Biochemist: The target is profilin from Heteroscleromorpha: MSISKKEKWQRYVDDALLKTEQVTMAAIHGLDGEAWATSDGFNVTTEQVAKLVTCITGDTTTLKKSGIKVGNRSYILLRDDPGRSVYGRKGADSGVCVVKTKRALLIGVYGVGVQPGNCNAVMEKMADYLIEHGL

The starting nanobody, numbered sequentially along its chain, is: QVQLVESGGGLVRPGGSLRLSCAASGSISDLWGLGWYRQAPGKQRELVARIFNGDITKYADSVKGRFTISRDNAKNAVYLQMNSLKPEDTAVYYCNALDLRGLVSDYWGQGTQVTVSS

Predicted starting complex, target first:
């Protein structure tokens, strides 16, 4: 992906997701695992993305055992929408939303001070927006 | 491009109320975020209130409980109801829209002056 295209995707993370203050850290990857954009310190690996894409498009029940792993964070699977998304939780205050679009995987985490429903809503609406525009 | 035009500013006594309106030249339902910022003389522009698609709102601590942002997609308008106004609320208030179509862009209005003075 060209540098100009990566800079464009970085604004989706910085200006559209993080600026809501409902998503603490975020990343956008191609379905091949390539990082298109990520917030500072949120180092989701290509391998982690590939596993999530495989699980979301196939059988998410393997995530019940392994959990959702993104960067150095691990979450218990709470629910899924097959072909679309998985949600995880860590303790009472932290969680993850992973949503697949036509061409990308959107990954957002929240921590203390953020309502889980708000993070999930922002991530799902970003996915809807991208899908509506062919992404 | 979306053009934004603010109205409703003016002079008001401390404790009074004003309602700012922001008219958009096109549909606001396709815009990711809408908000109000303000800039007092010699200060940096600061966030006052934002509303994102899905009705998620965020307020600056200094206005929480006193100001309410809302929008009307049918009228392509964004509002800021300002109650219990204080002299420190004096500023030029700007409407802002965040558009994700193509390049991520901010659109800004020309601003409307709010003066809170005894």
């Amino acid at each position: 992906m060209s540098i100009s295209k990566k800079e464009k995707w970085q604004r989706y993370v910085d200006d559209a997701l993080l600026k809501t203050e409902q998503v603490t850290m975020a990343a956008i990857h191609g379905l091949d695992g390539e990082a298109w954009a990520t917030s500072d310190g949120f180092n989701v690996t290509t391998e982690q993305v590939a596993k999530l894409v495989t699980c979301i498009t196939g059988d998410t029940t393997t995530l019940k055992k392994s959990g959702i792993k993104v960067g150095n964070r691990s979450y218990i699977l709470l629910r899924d929408d097959p072909g679309r998304s998985v949600y995880g939780r860590k303790g009472a205050d932290s969680g993850v939303c992973v949503v697949k679009t036509k061409r990308a995987l959107l990954i957002g985490v929240y921590g203390v001070g953020v309502q889980p429903g708000n993070c999930n809503a922002v991530m799902e609406k970003m996915a809807d927006y991208l899908i509506e525009h062919g992404l | 491009q979306v053009q934004l035009v603010e109205s409703g500013g003016g002079l008001v006594r401390p404790g009074g109320s004003l309602r700012l309106s922001c008219a958009a030249s096109g549909s606001i339902s396709d815009l990711w975020g809408l908000g109000w910022y303000r800039q007092a003389p010699g200060k940096q522009r600061e966030l006052v209130a934002r509303i994102f698609n899905g009705d998620i709102t965020k307020y600056a601590d200094s206005v929480k409980g006193r100001f309410t942002i809302s929008r009307d997609n049918a009228k392509n308008a964004v509002y800021l109801q300002m109650n219990s106004l204080k002299p420190e609320d004096t500023a030029v208030y700007y409407c802002n829209a965040l558009d994700l179509r193509g390049l991520v862009s901010d659109y800004w209005g020309q601003g409307t002056q709010v003066t809170v003075s005894s």

All structures and outcomes here are computed, not measured.

Is the L98H+V104D variant a weaker or stronger partner for the target?

Structural biologist: Weaker, by prediction. In the starting design, our parent, CDR3 residue L98 grazes target D15 and A16, while V104 rests against target R11 and Y12, with a backbone hydrogen bond to R11. The variant has no reliable pose, and neither mutation can be blamed alone.

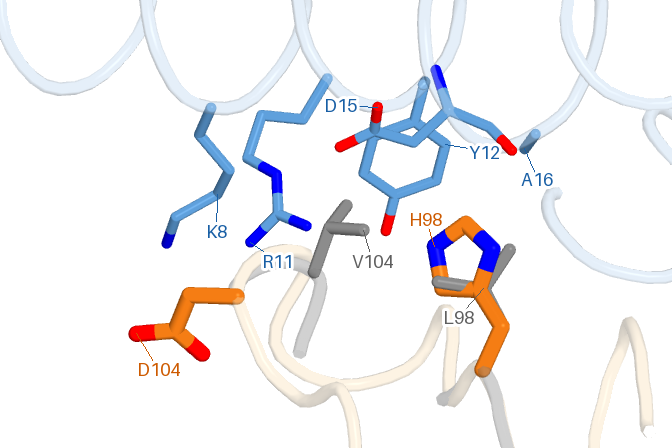
L98H+V104D overlaid on the parent's pose, with old side chains gray, new ones orange, and target K8, R11, Y12, D15 and A16 blue. Dashes in these pictures mark polar contacts in a single prediction; a bond that most other predictions lack is treated as absent in the text.

Biochemist: Tell me whether L100S affects binding.

Structural biologist: It seems to: predicted binding weakens. L100 in CDR3 nestles among target Y12, A16, M126 and Y129. Small, polar serine probably cannot cover this hydrophobic patch, though the variant's placement is uncertain.

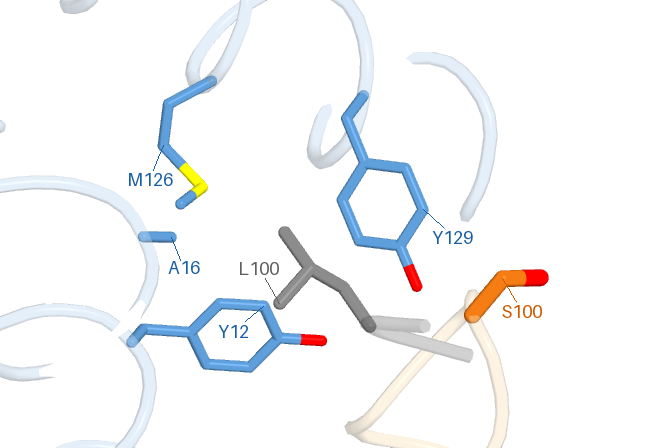
L100S beside target Y12, A16, M126 and Y129.

Biochemist: Claim: the L98I variant and the parent bind about equally. True or false?

Structural biologist: False; the variant is predicted to bind worse. Leucine only brushes target D15 and A16, yet its isomer leaves no dependable pose. Such light contacts don't explain the loss.

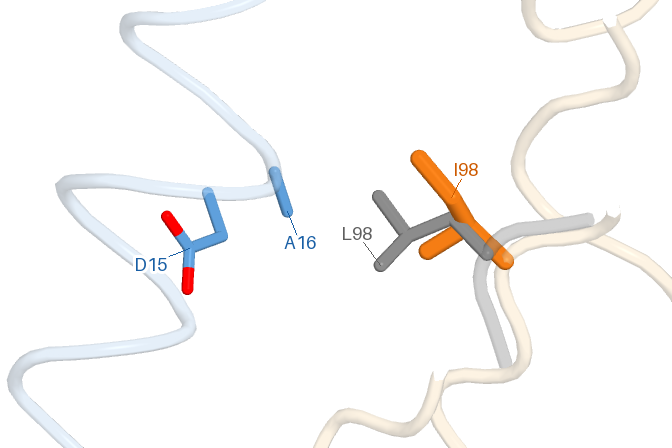
L98I beside target D15 and A16.

Biochemist: Does the L100T variant lose affinity?

Structural biologist: Yes, predicted affinity falls, again without a trustworthy pose. Threonine, like serine, is shorter and more polar than leucine, suggesting that the patch around target Y12 and M126 needs more nonpolar surface.

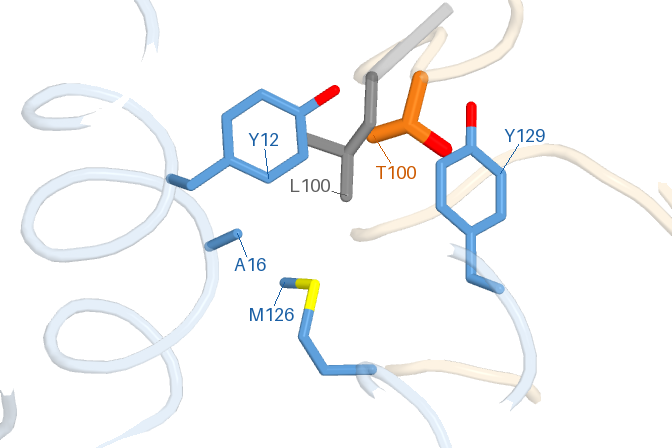
L100T overlaid on the parent's pose, near target Y12, A16, M126 and Y129.

Biochemist: Following G102Y, how does the binder compare with the parent?

Structural biologist: It is expected to bind comparably. This CDR3 glycine skims target K8, whereas tyrosine skims target H133, and binder V104 loses its backbone hydrogen bond to target R11. The ring apparently finds little to grip. The starting design remains the parent.

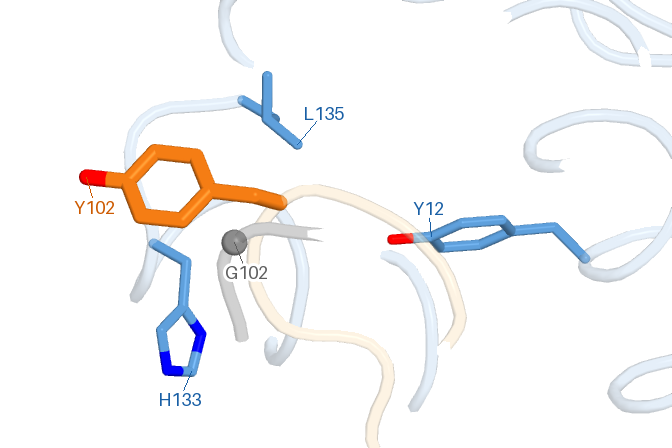
G102Y near target Y12, H133 and L135, with the parent overlaid on the new pose.

Biochemist: Is the K58N variant a weaker or stronger partner?

Structural biologist: Stronger, the prediction says, and it becomes the parent. The CDR2 lysine forms a salt bridge with target E21; asparagine stays against E21 without that charge pairing. The bridge looks dispensable, but these contacts don't account for the gain.

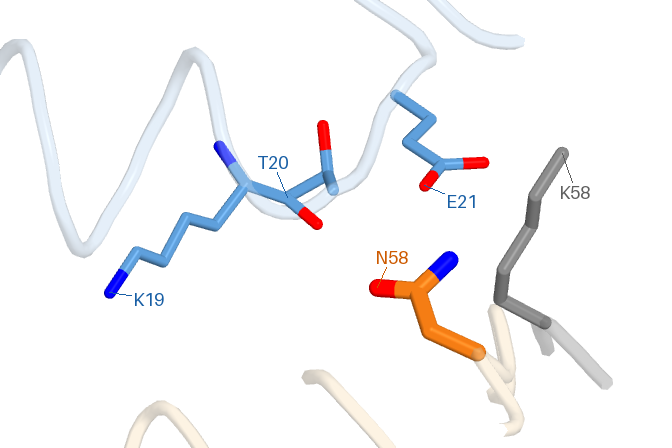
K58N beside target K19, T20 and E21.

Biochemist: Tell me whether V104I affects binding.

Structural biologist: It seems to: predicted binding improves greatly, so I104 is carried forward. Isoleucine keeps valine's contacts with target R11 and Y12, reaches K8, and makes a backbone hydrogen bond to Y12. Binder L98 also settles against target A16. The extra carbon plausibly fills space between the tyrosine ring and the nonpolar stems of lysine and arginine.

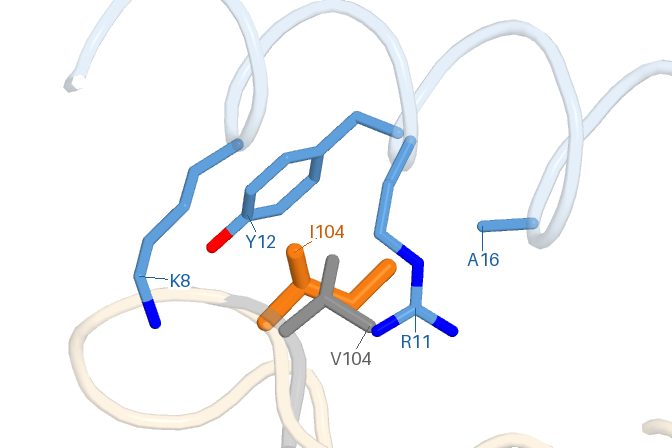
V104I beside target K8, R11, Y12 and A16.

Biochemist: Claim: L31F+L98E binds about as well as the parent. True or false?

Structural biologist: False; modelled binding is far worse, with no reliable pose. In the parent, CDR1 residue L31 hardly meets target Y129, while L98 lies against target D15 and A16. Glutamate might be repelled by D15, but even isoleucine fares poorly at 98, and the effect of L31F cannot be separated.

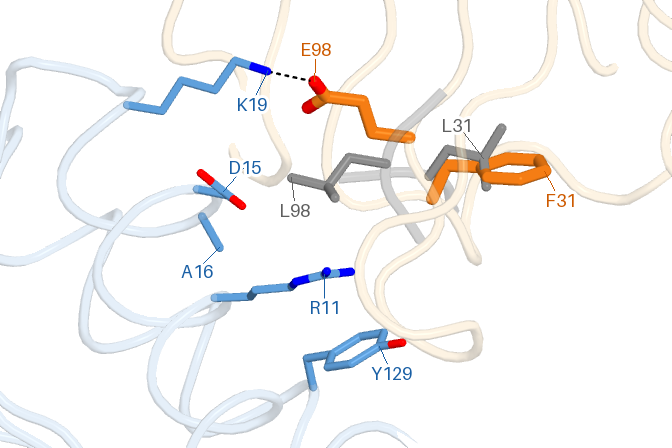
L31F+L98E with target R11, D15, A16, K19 and Y129.

Biochemist: Does the L103D variant lose affinity?

Structural biologist: No, predicted affinity is preserved. This CDR3 position trades packing against target K8 for a salt bridge with it, while binder I104 loses its backbone hydrogen bond to target Y12. The changes may cancel, and the parent stays.

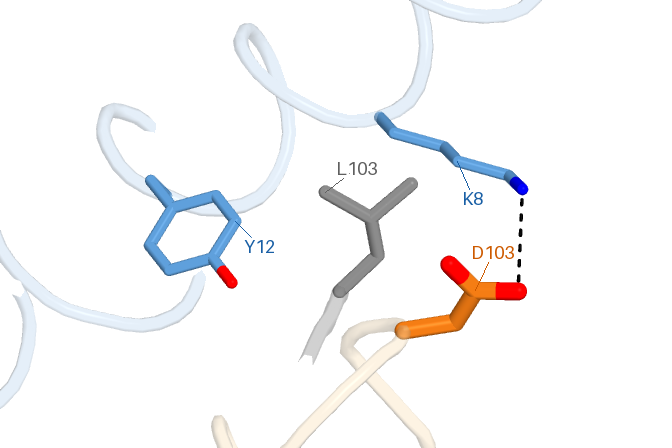
L103D beside target K8 and Y12.

Biochemist: Following I104D, how does the binder compare with the parent?

Structural biologist: It is predicted to bind far worse. Aspartate forms a salt bridge with target R11 but gives up isoleucine's packing across K8, R11 and Y12 and its hydrogen bond. Binder L98 also loses its hold on target D15 and A16. A charge pair apparently cannot replace that nonpolar fit.

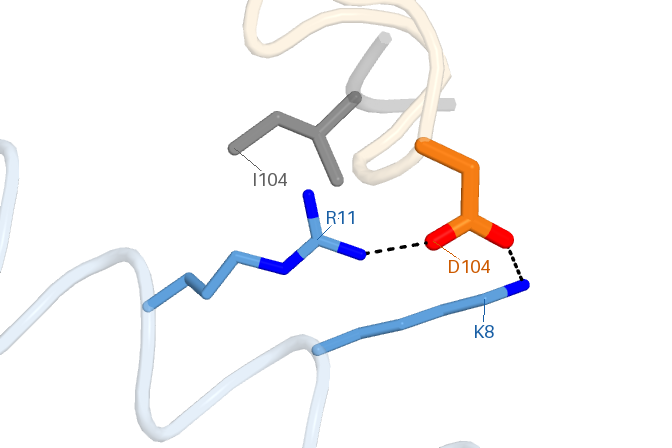
I104D near target K8 and R11, with the parent overlaid on the new pose.

Biochemist: Is G33L+L103D a weaker or stronger partner?

Structural biologist: Stronger, as modelled, and both mutations enter the parent. In CDR1, G33 has no lasting contact, whereas leucine meets target K19. Position 103 leaves target K8 and only grazes S2, I3 and R11. The pose shifts: binder R50 gains a salt bridge with target E21, binder F52 exchanges target K19 for V122 and K125, binder W32 leaves V122, and binder N58 loses a hydrogen bond to K19's backbone. Since L103D alone is neutral, G33L probably drives the gain, though they may cooperate.

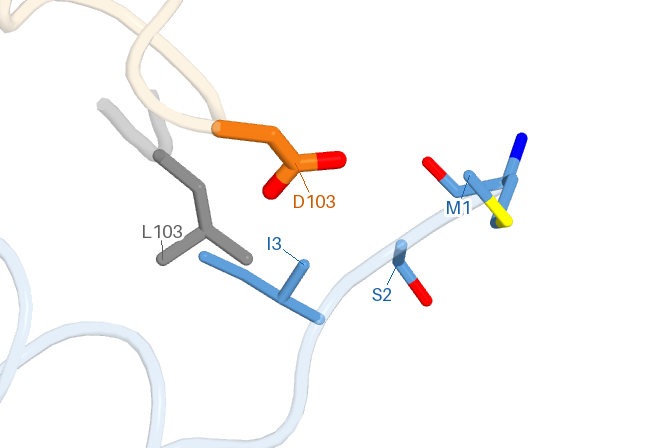
L103D near target M1, S2 and I3, with the previous parent overlaid on the new pose.

Biochemist: Tell me whether F52S affects binding.

Structural biologist: It seems to: computed binding weakens sharply. The CDR2 phenylalanine lies against target T20, V122 and K125. Serine makes no persistent contact and the binder sits differently, suggesting that the ring anchors the pose.

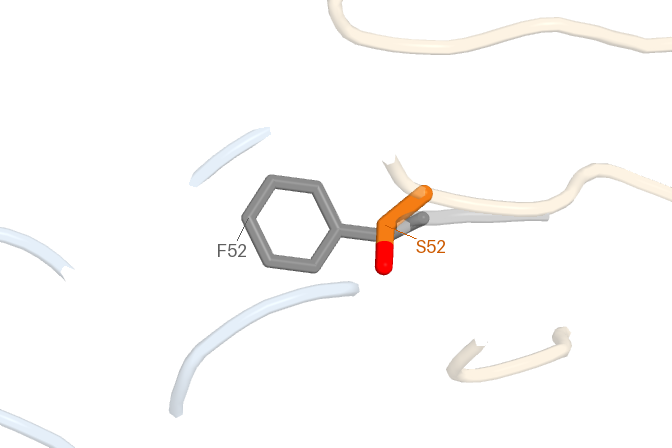
F52S with the parent overlaid on the new pose and no target residue close enough to draw.

Biochemist: Claim: the D106E variant and the parent bind about equally. True or false?

Structural biologist: True, according to the prediction. D106 in CDR3 pairs with target R11 but sits near the like-charged target D15. The longer glutamate pairs with target K19 instead. One salt bridge seems to substitute for another, and the parent keeps D106.

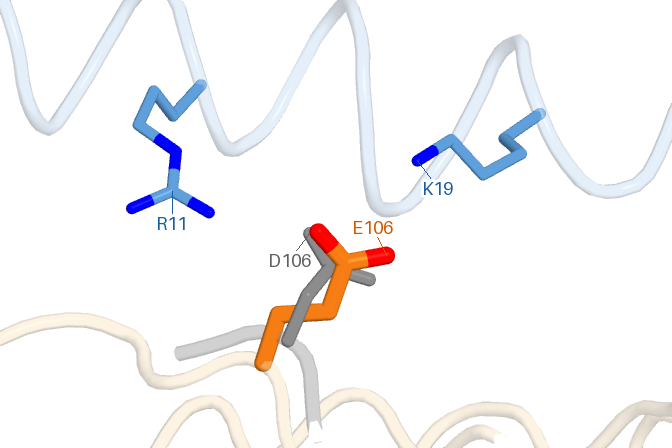
D106E beside target R11 and K19.

Biochemist: Does the F52Y variant lose affinity?

Structural biologist: Yes, the predicted loss is large. Tyrosine retains the contacts with target T20, V122 and K125, although binder L33 loses target K19. The added hydroxyl may be hard to accommodate, but the contacts don't fully explain so steep a drop.

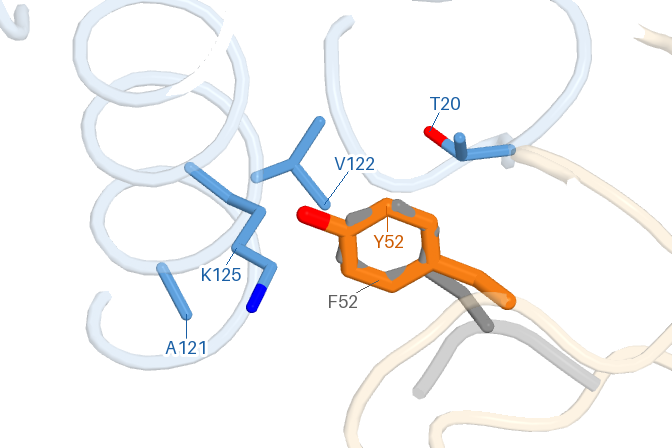
F52Y beside target T20, A121, V122 and K125.

Biochemist: Following N58L, how does the binder compare with the parent?

Structural biologist: Its modelled binding is comparable, so N58 stays. Leucine still touches target E21 but lacks asparagine's hydrogen bond to it. As with K58N, a polar link from here to E21 appears optional.

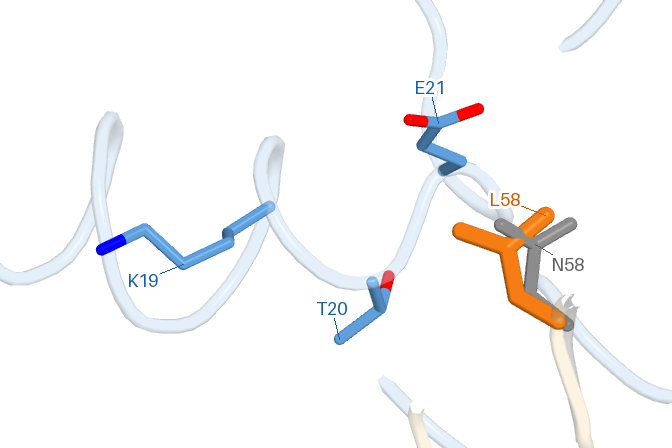
N58L beside target K19, T20 and E21.

Biochemist: Is L100W+D106T a weaker or stronger partner?

Structural biologist: Much weaker, by prediction. L100 contacts target Y12, A16 and Y129, with a backbone hydrogen bond to Y129. Tryptophan instead lies against target A16, V122, K125 and M126 and hydrogen-bonds to A16's backbone, while T106 forfeits the salt bridge with target R11. Nearby, binder R101, G102 and D103 gain contacts, but G102 and I104 lose target K8. The bulky ring may rearrange CDR3, though neither mutation is isolated.

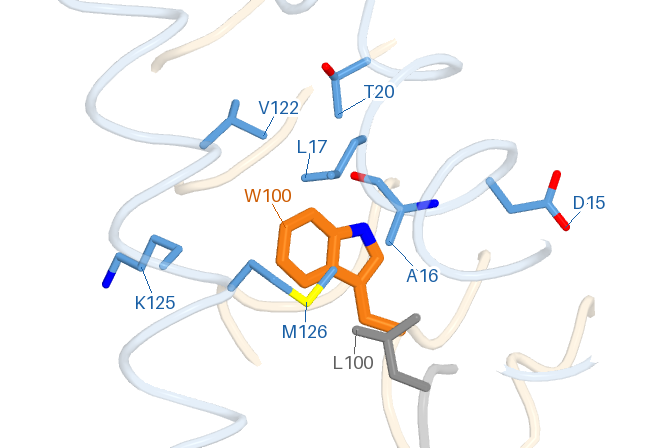
L100W with target A16, V122, K125, M126 and their neighbors.

Biochemist: Which design is best overall?

Structural biologist: The one carrying G33L+K58N+L103D+V104I, which has a confidently modelled interface and is predicted to bind far better than the start: QVQLVESGGGLVRPGGSLRLSCAASGSISDLWLLGWYRQAPGKQRELVARIFNGDITNYADSVKGRFTISRDNAKNAVYLQMNSLKPEDTAVYYCNALDLRGDISDYWGQGTQVTVSS

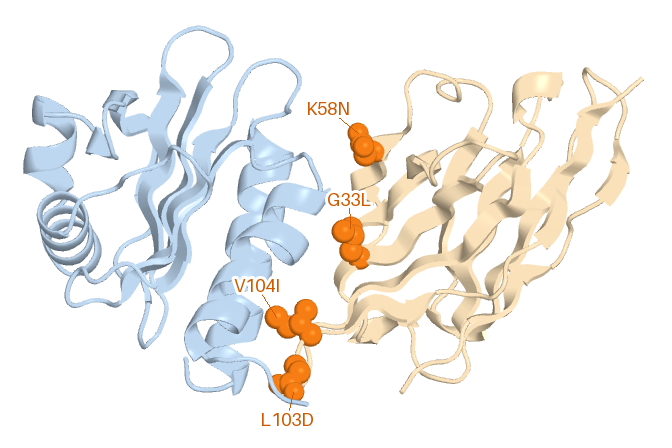
The final complex, with the target pale blue, the binder pale orange and the mutated side chains as orange spheres.

Biochemist: What does this target want from a binder?

Structural biologist: The predictions favor closely fitted hydrophobic side chains against its helices: isoleucine at 104 against target K8, R11 and Y12, leucine at 100 against target Y12, A16 and Y129, and phenylalanine at 52 against target T20, V122 and K125. They also favor leucine at 98 beside target D15, and probably at 33 against target K19. Binder W32 covers target A16, K125 and M126, and binder R50 pairs with target E21, though neither is varied.

Binder positions 58, 102, 103 and 106 look more forgiving, with asparagine or leucine preferable to lysine at 58. The predictions argue against small polar residues at 52 or 100, and against trading packing for a salt bridge at 104. Even near matches such as F52Y and L98I are disfavored, so exact shape seems to matter alongside hydrophobicity.